# An antibody Fv against a bacterial tape measure protein

The surface that the binder covered on this bacterial tape measure protein was made of several helices and their adjoining loops, with acidic and basic side chains scattered among hydrophobic patches. Every structure and every effect on binding described here was predicted from modelled interfaces, and none was measured.

Target sequence: AQFESYQATLETIEGSQEKAKASLDWIAGFAKKTPYDLAQVTESFVKLKAYGIDPIADDALRILGDTGSAMGKSLDQAVEAFADAATG

Starting antibody variable domains (Fv): VH: QVQLQESGPGLVKPSETLSLTCTVSGGSLRRARWSWIRQPPGKGLEWIGYILALIMTQYNPSLRSRVTISVDTSKNQFSLKLSSVTAADTAVYYCARQEIVPLGEPGPEYIWGQGTMVTVSS VL: DIQMTQSPSSLSASVGDRVTITCQASQDILYALNWYQQKPGKAPKLLIYDADILQTGVPSRFSGSGSGTDFTFTISSLQPEDIATYYCQQYYSFLRTFGLGTKVDIK

Computed backbone of the complex, before any changes:
């Protein structure tokens, strides 16, 4: 249910099932290495992609996760602050 | 139309700092990746780094200890500083813009400056 | 680092010929590949992004295909203005890397 929702959302954002599966695999791997759960990482990944920021290629999720943790902020708070600054 | 122009000294002495500026006209520094790329004479392209959305920098690990990319929004410019240069740093230096495009909008605009030659020589 | 192996290093073909250039990544990069054209004394120009999406304003004779590790760039009918060096570039990681280039000449 929740997992299928993420895959459907990623298919829309990525434009193909192949790309969506690759992104979901990356998300799962990233979540295992951090204190964030799959839902938190997926939501932040989708949000960054929607703004045109590449969570993987820009290393954006790692940087924002590290920054948020250091400041006592949630991943979502860090991502929202960055997206607001980036889009103006 | 967004246009980019590199400027700075064409000759830099070994061990000194190479400083270049990219002046952006016809557009804002916001909502883009602002990159520096170099090309040694007769060779391929090497990515140096970028600043994303005025605040997030990424540098080529092989150059990271010597590179700083910064922004001056009042002058609509972004800059490259490369310290402790050697002859290996002789290259044409390009600045480039990759537009950040929200999902569902037309594809991003990629624009490069014309490049500026920097020679490192005694 | 992700290495990009580009083939051939150079080629000559006649006007109207189909030209094919390949690029192989040292690891799976999904679709995260760009193709650039660089004419002598000029900055590179983006032709193809995301492996197969044509940049706005680029002639339809240019195309790209592939995913994973193997990518192909094609000029369906070579024109005199296509004399240039062509580069692939991956952006799967923040450390962007380029192929060594393919010089395309007219016979």
């Amino acid at each position: 249910a929740q997992f299928e929702s993420y895959q459907a959302t990623l298919e829309t954002i990525e434009g193909s099932q192949e790309k969506a599966k690759a992104s979901l695999d990356w998300i799962a791997g990233f979540a295992k290495k951090t204190p964030y759960d799959l839902a938190q990482v997926t939501e932040s990944f989708v949000k960054l992609k929607a703004y045109g920021i590449d969570p993987i290629a820009d290393d954006a999720l790692r940087i924002l996760g590290d920054t948020g943790s250091a400041m006592g902020k949630s991943l979502d708070q860090a991502v929202e602050a960055f997206a607001d600054a980036a889009t103006g | 139309q967004v246009q980019l122009q590199e400027s700075g000294p064409g000759l830099v002495k070994p061990s000194e700092t190479l400083s270049l500026t990219c002046t952006v006209s016809g557009g804002s520094l916001r909502r883009a990746r602002w990159s520096w790329i170099r090309q040694p004479p007769g060779k391929g392209l090497e990515w140096i780094g970028y600043i994303l959305a005025l605040i997030m920098t990424q540098y080529n690990p092989s150059l990271r200890s010597r590179v700083t990319i910064s922004v001056d929004t009042s002058k609509n410019q972004f800059s490259l500083k490369l310290s402790s240069v050697t002859a290996a740093d002789t290259a044409v230096y390009y600045c480039a813009r990759q537009e950040i495009v929200p999902l569902g909008e037309p594809g991003p605009e990629y624009i490069w400056g014309q490049g500026t030659m920097v020679t490192v020589s005694s | 680092d992700i290495q990009m192996t580009q083939s051939p290093s150079s080629l000559s073909a006649s006007v109207g010929d189909r030209v094919t250039i390949t690029c192989q990544a040292s690891q799976d990069i999904l679709y995260a590949l760009n193709w650039y054209q660089q004419k002598p004394g000029k900055a590179p120009k983006l032709l193809i992004y995301d492996a197969d999406i044509l940049q706005t304003g680029v002639p339809s004779r240019f195309s790209g295909s592939g995913s994973g590790t193997d990518f192909t760039f094609t000029i369906s009918s070579l024109q005199p203005e296509d004399i240039a060096t062509y580069y692939c570039q991956q952006y799967y990681s923040f450390l962007r890397t380029f192929g060594l280039g393919t010089k395309v000449d007219i016979k």

Residues are numbered sequentially along each chain, not by an antibody scheme. In the starting model, the heavy chain lay over the target's D58, I63 and F82 and reached across to I13 and A50, while the light chain met E14, K19, A22, A57 and D58. Each mutant was compared with its parent, the best design up to that point.

## The target's D58 and E14 regions

The first mutant, heavy-chain R33K, A53L and I55A, ranked worse than the starting design. It could not be placed reliably on the target, so its contacts were unknown. In the parent, R33 formed a salt bridge with the target's D58, while A53 and I55 rested against the target's A86 and F82. Leucine may have crowded the first hydrophobic contact while alanine left the second underfilled.

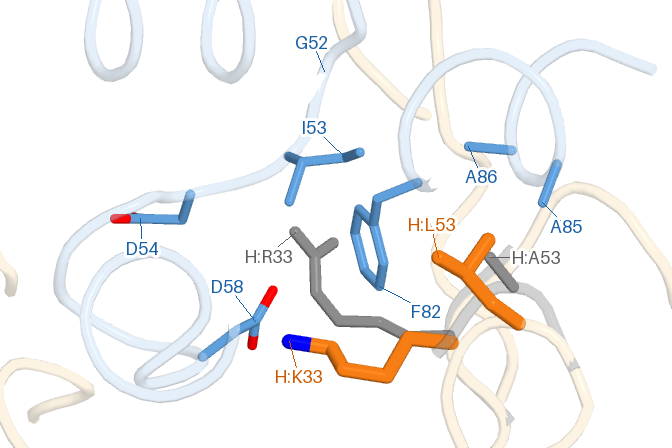
Heavy-chain A53L and R33K near the target's D58, F82 and A86, with old side chains gray, new ones orange and target residues blue. The close-ups each come from a single predicted structure, whose polar contacts are dashed; the description keeps to bonds found in a majority of the models.

Heavy-chain L52E and I100P with light-chain S93T came out behind in the prediction, again without a dependable pose. On the target, L52 had touched D58 and F82, I100 had met G52, and S93 had only grazed A57. A glutamate between an aspartate and an aromatic ring plausibly added repulsion while removing hydrophobic packing.

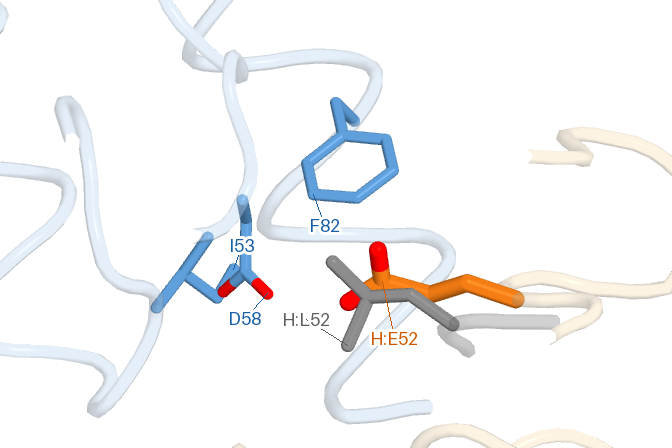
Heavy-chain L52E, laid onto the parent's pose, beside the target's I53, D58 and F82.

Predicted affinity decreased with heavy-chain G107E and light-chain Y31F, and the binding mode was uncertain. G107 had made no steady contact, whereas Y31 had hydrogen-bonded to the target's E14 and leaned on K19. Phenylalanine lacks the hydroxyl for that bond, although replacing the glycine could also have disturbed its loop.

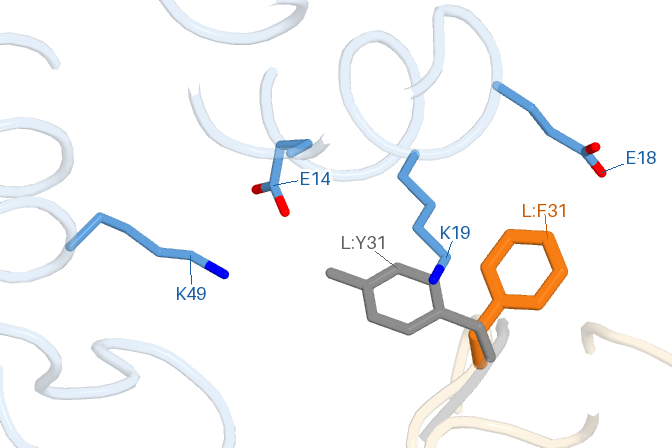
Light-chain Y31F near the target's E14, K19 and K49.

Combining heavy-chain R33K and A53N with light-chain F94N was predicted to destabilize the complex. No trustworthy arrangement emerged. Besides altering the partner of the target's D58, this mutant put a polar amide where alanine had met the target's A86. F94 had bonded to the target's A57 through the backbone, so any effect there was probably indirect.

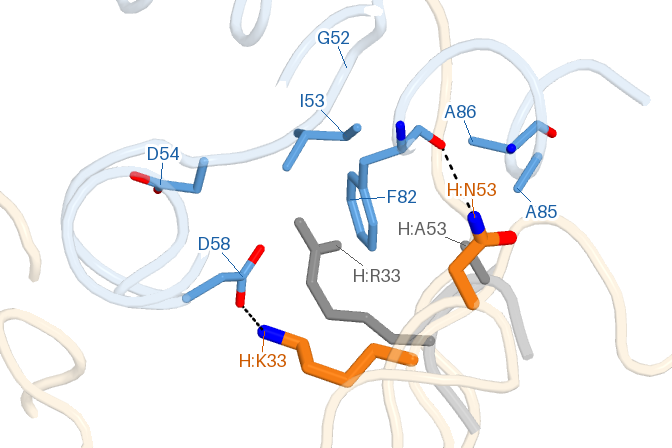
Heavy-chain A53N and R33K near the target's D58, F82 and A86.

With heavy-chain R31S, R33S and L52E, the modelled interface deteriorated, and its geometry was left unresolved. R31 had only brushed the target's A86 and T87. The other substitutions removed a positive charge beside the target's D58 and added a negative one, a likely mismatch for an acidic site.

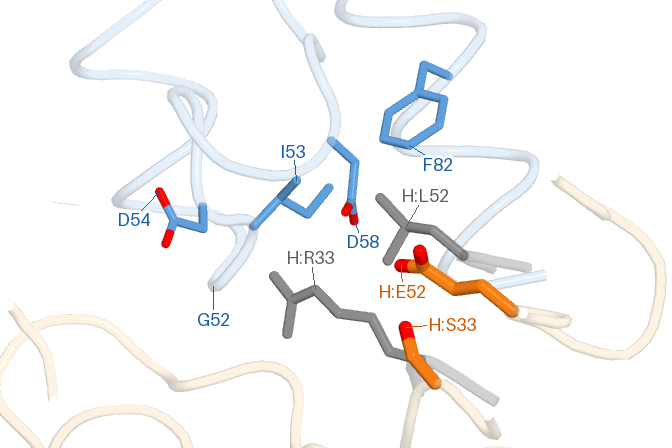
Heavy-chain L52E and R33S around the target's D58 and F82.

Heavy-chain R31K and Y50R, together with light-chain R96E, ranked worse and gave no credible pose. Y50 had hydrogen-bonded to the target's D58, and R96 had both paired with that aspartate and bonded to the backbone of A57. Glutamate could supply neither of the arginine's interactions, and the new arginine at heavy-chain 50 apparently did not compensate.

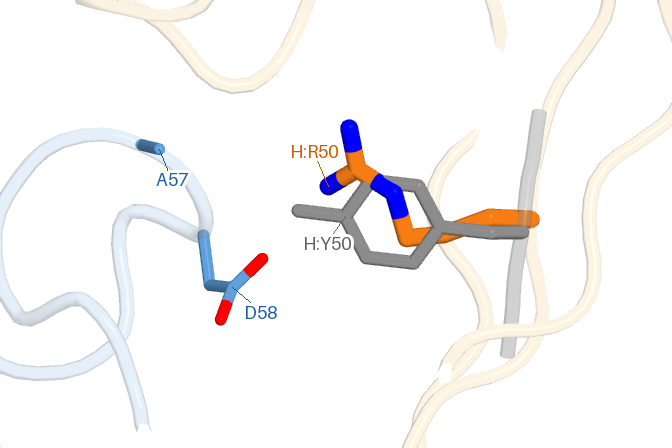
Heavy-chain Y50R beside the target's A57 and D58.

## The hydrophobic patches

The mutant carrying heavy-chain M56F and L103V and light-chain R96K came out behind in the prediction. Its position on the target was unclear. Flexible M56 had fitted among the target's A60, I63, L64 and F82, where a rigid ring may have been awkward. L103 had lain against the target's I13 and A50, and lysine would have offered fewer hydrogen-bonding options than R96.

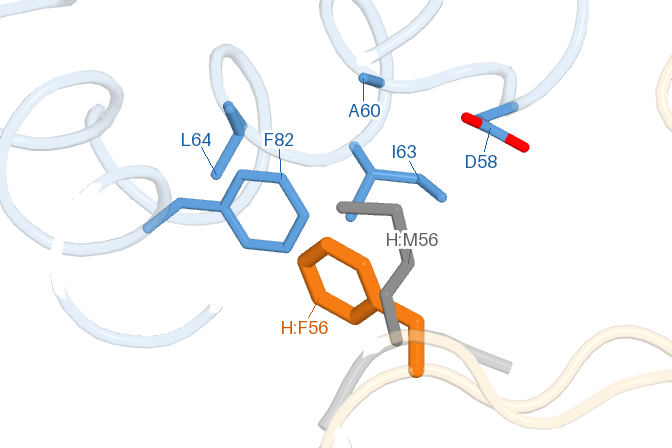
Heavy-chain M56F among the target's A60, I63, L64 and F82.

For heavy-chain M56I and L103V with light-chain Y92F, predicted affinity decreased, and the model again settled on no reliable pose. Y92 had merely skimmed the target's W26, I56 and A57. Isoleucine and valine are shorter than the residues they replaced, so both hydrophobic contacts may have lost reach. The starting design remained the parent.

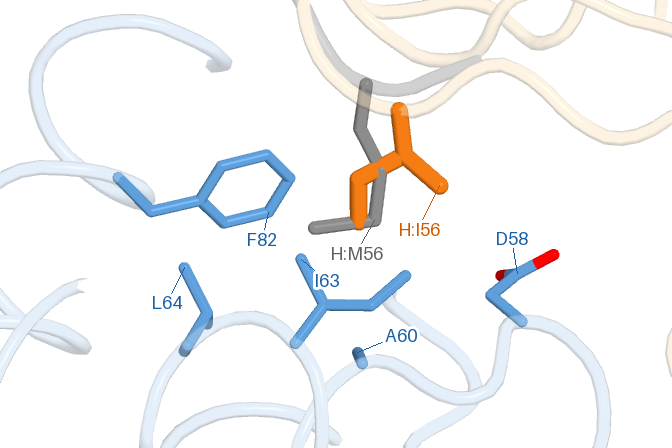
Heavy-chain M56I near the target's I63, L64 and F82.

## The charged residues around the target's D59, D54 and K19

Heavy-chain Q58R with light-chain A32Y was predicted to stabilize the complex greatly, and this mutant became the parent. The arginine exchanged glutamine's hydrogen bond to the backbone of the target's D58 for a salt bridge with D59, despite the like charge of the target's R62 nearby. Where alanine had made no steady contact, the tyrosine hydrogen-bonded to the target's D54 and lay against D54, I56 and A57. Both substitutions plausibly helped, but their shares could not be separated.

Elsewhere, heavy-chain I55 reached the target's A86, and light-chain L30 and Y31 engaged its W26 and K49, respectively. Heavy-chain M56 left the target's A60 and L64, and light-chain F94 lost its backbone bond.

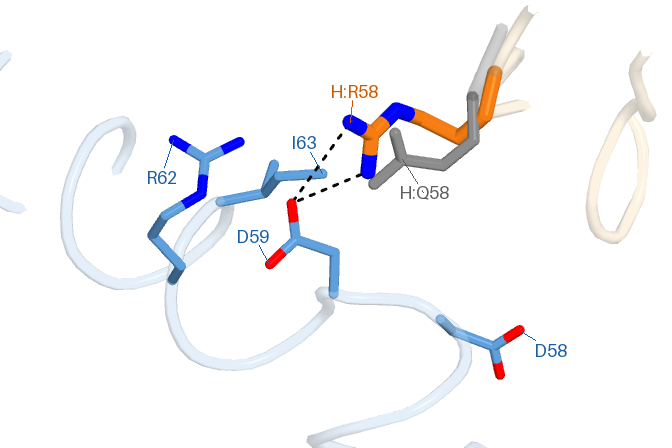
Heavy-chain Q58R near the target's D58, D59 and R62.

Heavy-chain I100G with light-chain D50R ranked worse than this new parent. Glycine gave up most of the packing on the target's G52. The arginine replaced a backbone hydrogen bond to the target's K19 with a salt bridge and hydrogen bond to E14, and light-chain Y31 gained a bond to the target's S23. However, the arginine also sat close to the target's K19 and K49, so repulsion or the lost packing may have outweighed these gains.

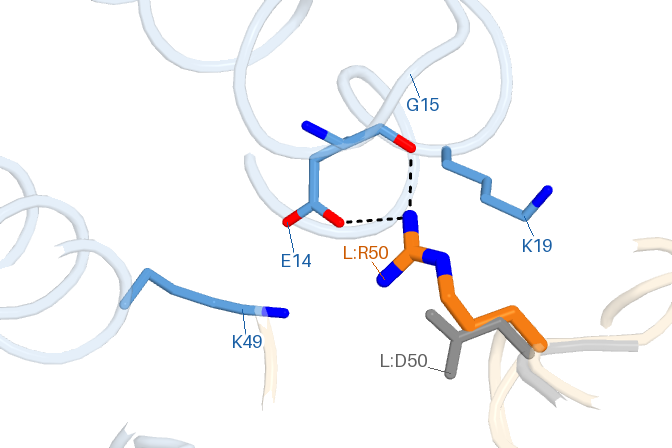
Light-chain D50R among the target's E14, K19 and K49.

The modelled interface deteriorated with heavy-chain R58Y and light-chain Y32N. Tyrosine at 58 bonded to the backbone of the target's D58 and touched I63, but the salt bridge with D59 was gone. The small asparagine hardly reached the target's D54 and I56. Light-chain F94 recovered its backbone bond, which apparently did not make up for losing the charge pair and the aromatic packing.

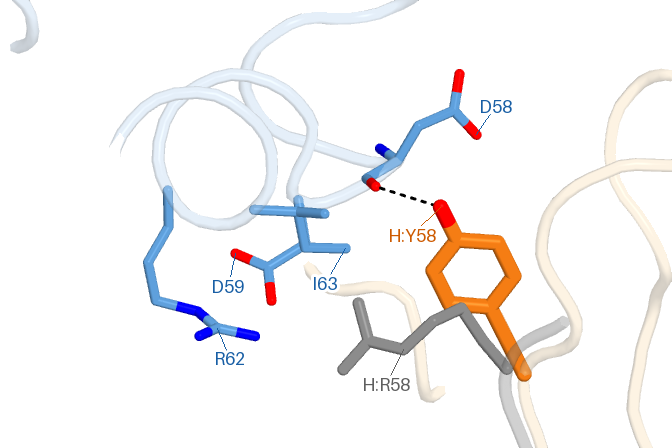
Heavy-chain R58Y near the target's D58, D59 and I63.

Predicted affinity decreased sharply for heavy-chain I55E with light-chain Y32G and F94L, and no convincing pose was found. A charge replaced the isoleucine that had covered the target's F82, A85 and A86, while glycine removed the ring lying over its D54, I56 and A57. Either could have been costly. F94, which had scarcely touched the target's A57, seemed a less likely cause.

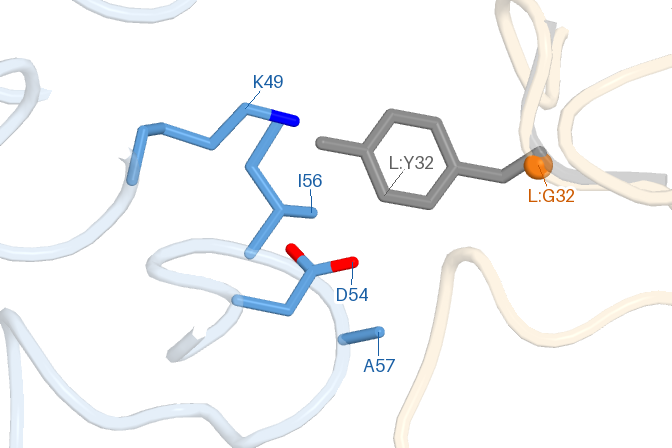
Light-chain Y32G beside the target's D54, I56 and A57.

## The loops facing the target's K49, A50 and D58

Heavy-chain L103I with light-chain Y91A and L95P came out ahead in the prediction and was carried forward as the parent. Isoleucine kept leucine's packing on the target's I13 and A50 and the backbone bond to A50. Alanine at 91 largely withdrew from the target's A57, and neither residue at 95 made a steady contact.

These local contacts did not explain the gain, which may have come from a rearrangement of the light-chain loops. F94 now lay against the target's D58 and D59 and Y32 bonded to its K49, although R96 lost its salt bridge with D58.

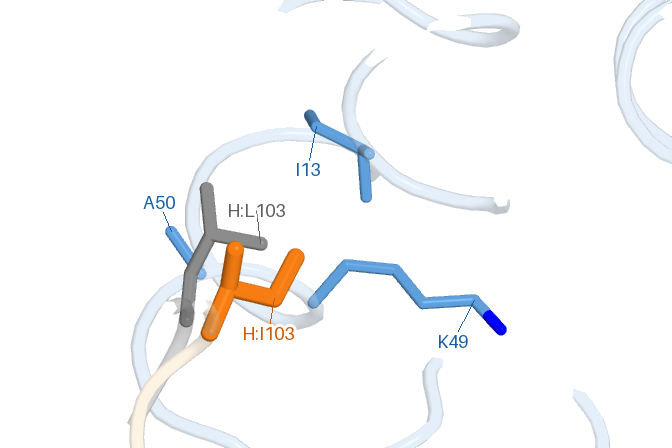
Heavy-chain L103I near the target's I13, K49 and A50.

Heavy-chain R33N with light-chain Y31W was predicted to destabilize the complex. Asparagine lost the arginine's salt bridge with the target's D58 and its hydrogen bond to the backbone of G52. Tryptophan rested on the target's K19 and A22 but made neither of tyrosine's bonds to E14 and K49. Light-chain R96 paired with D58 again, while light-chain L30, Y32 and D50 lost contacts with the target's W26, K49 and K19, respectively.

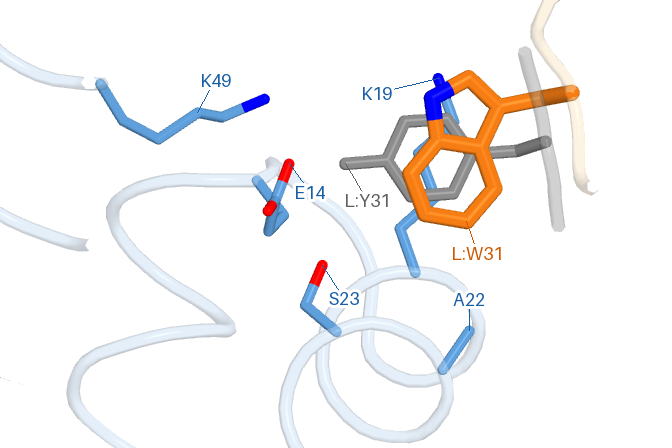
Light-chain Y31W near the target's E14, K19, A22 and K49.

Heavy-chain R31K and Y50L left predicted affinity about unchanged, and the parent was retained. Lysine still touched the target's T87 but lacked the arginine's hydrogen bond to its backbone. Leucine gave up the bond to the target's D58, and light-chain Y32 lost its bond to K49. These hydrogen bonds therefore appeared dispensable in this setting.

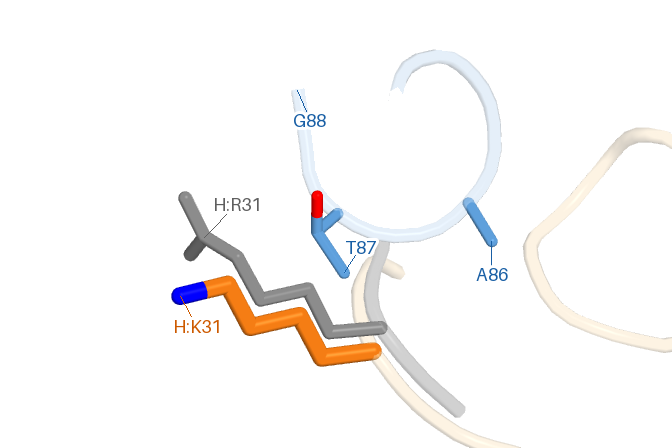
Heavy-chain R31K beside the target's A86, T87 and G88.

The mutant with heavy-chain R33K and light-chain Y31L ranked far worse. Lysine preserved the salt bridge with the target's D58, and light-chain R96 regained its own, but the bond to the G52 backbone disappeared. Leucine kept only the packing on the target's K19, losing the bonds to E14 and K49, and light-chain Y32 and D50 also lost hydrogen bonds. Charge pairing at D58 thus seemed insufficient without the surrounding polar network.

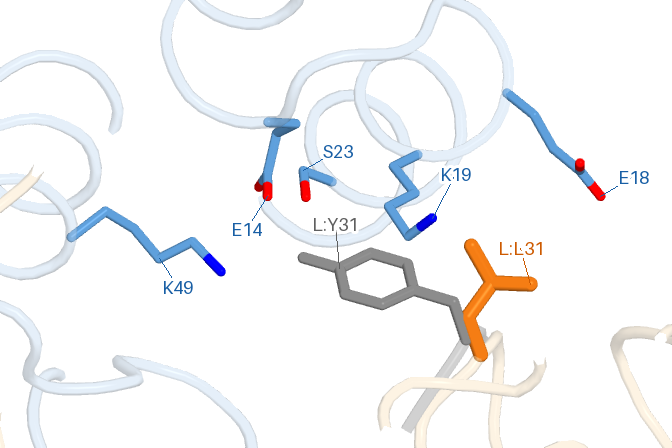
Light-chain Y31L near the target's E14, K19 and K49.

## The interface as a whole

The best design carried heavy-chain Q58R and L103I and light-chain A32Y, Y91A and L95P. It ranked far better than the starting design, and its interface was predicted with confidence.

Final sequence: VH: QVQLQESGPGLVKPSETLSLTCTVSGGSLRRARWSWIRQPPGKGLEWIGYILALIMTRYNPSLRSRVTISVDTSKNQFSLKLSSVTAADTAVYYCARQEIVPIGEPGPEYIWGQGTMVTVSS VL: DIQMTQSPSSLSASVGDRVTITCQASQDILYYLNWYQQKPGKAPKLLIYDADILQTGVPSRFSGSGSGTDFTFTISSLQPEDIATYYCQQAYSFPRTFGLGTKVDIK

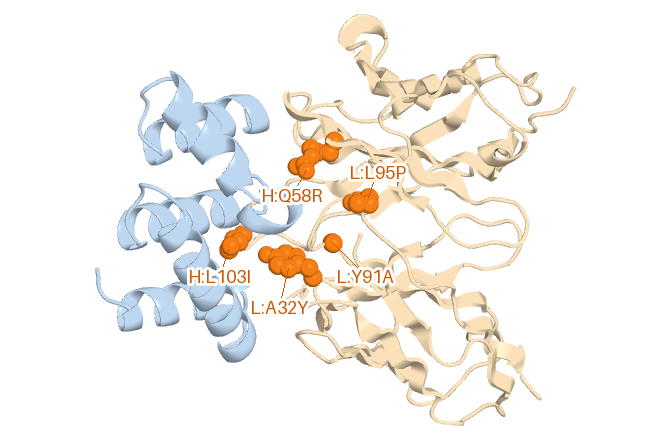
The final complex, with the target pale blue, the binder pale orange and the side chains that differ from the start as orange spheres.

The predictions favored arginines at heavy-chain 33 and 58, facing the target's D58 and D59, and tyrosines at light-chain 31 and 32, combining ring packing with hydrogen bonds to its E14, K49 and D54. They also favored aliphatic side chains of sufficient reach in the heavy chain: L52, I55 and M56 around the target's F82, I100 at its G52, and leucine or isoleucine at 103 against its I13 and A50. Heavy-chain 31 and 50 tolerated lysine and leucine without a predicted gain.

Because substitutions were always made in groups, each of these preferences was an inference. On that evidence, the predictions argued against acidic residues facing the target's D58 or F82, an added positive charge between its K19 and K49, shortening the hydrophobic contacts, and replacing heavy-chain R33 or the tyrosines at light-chain 31 and 32, even with similar residues.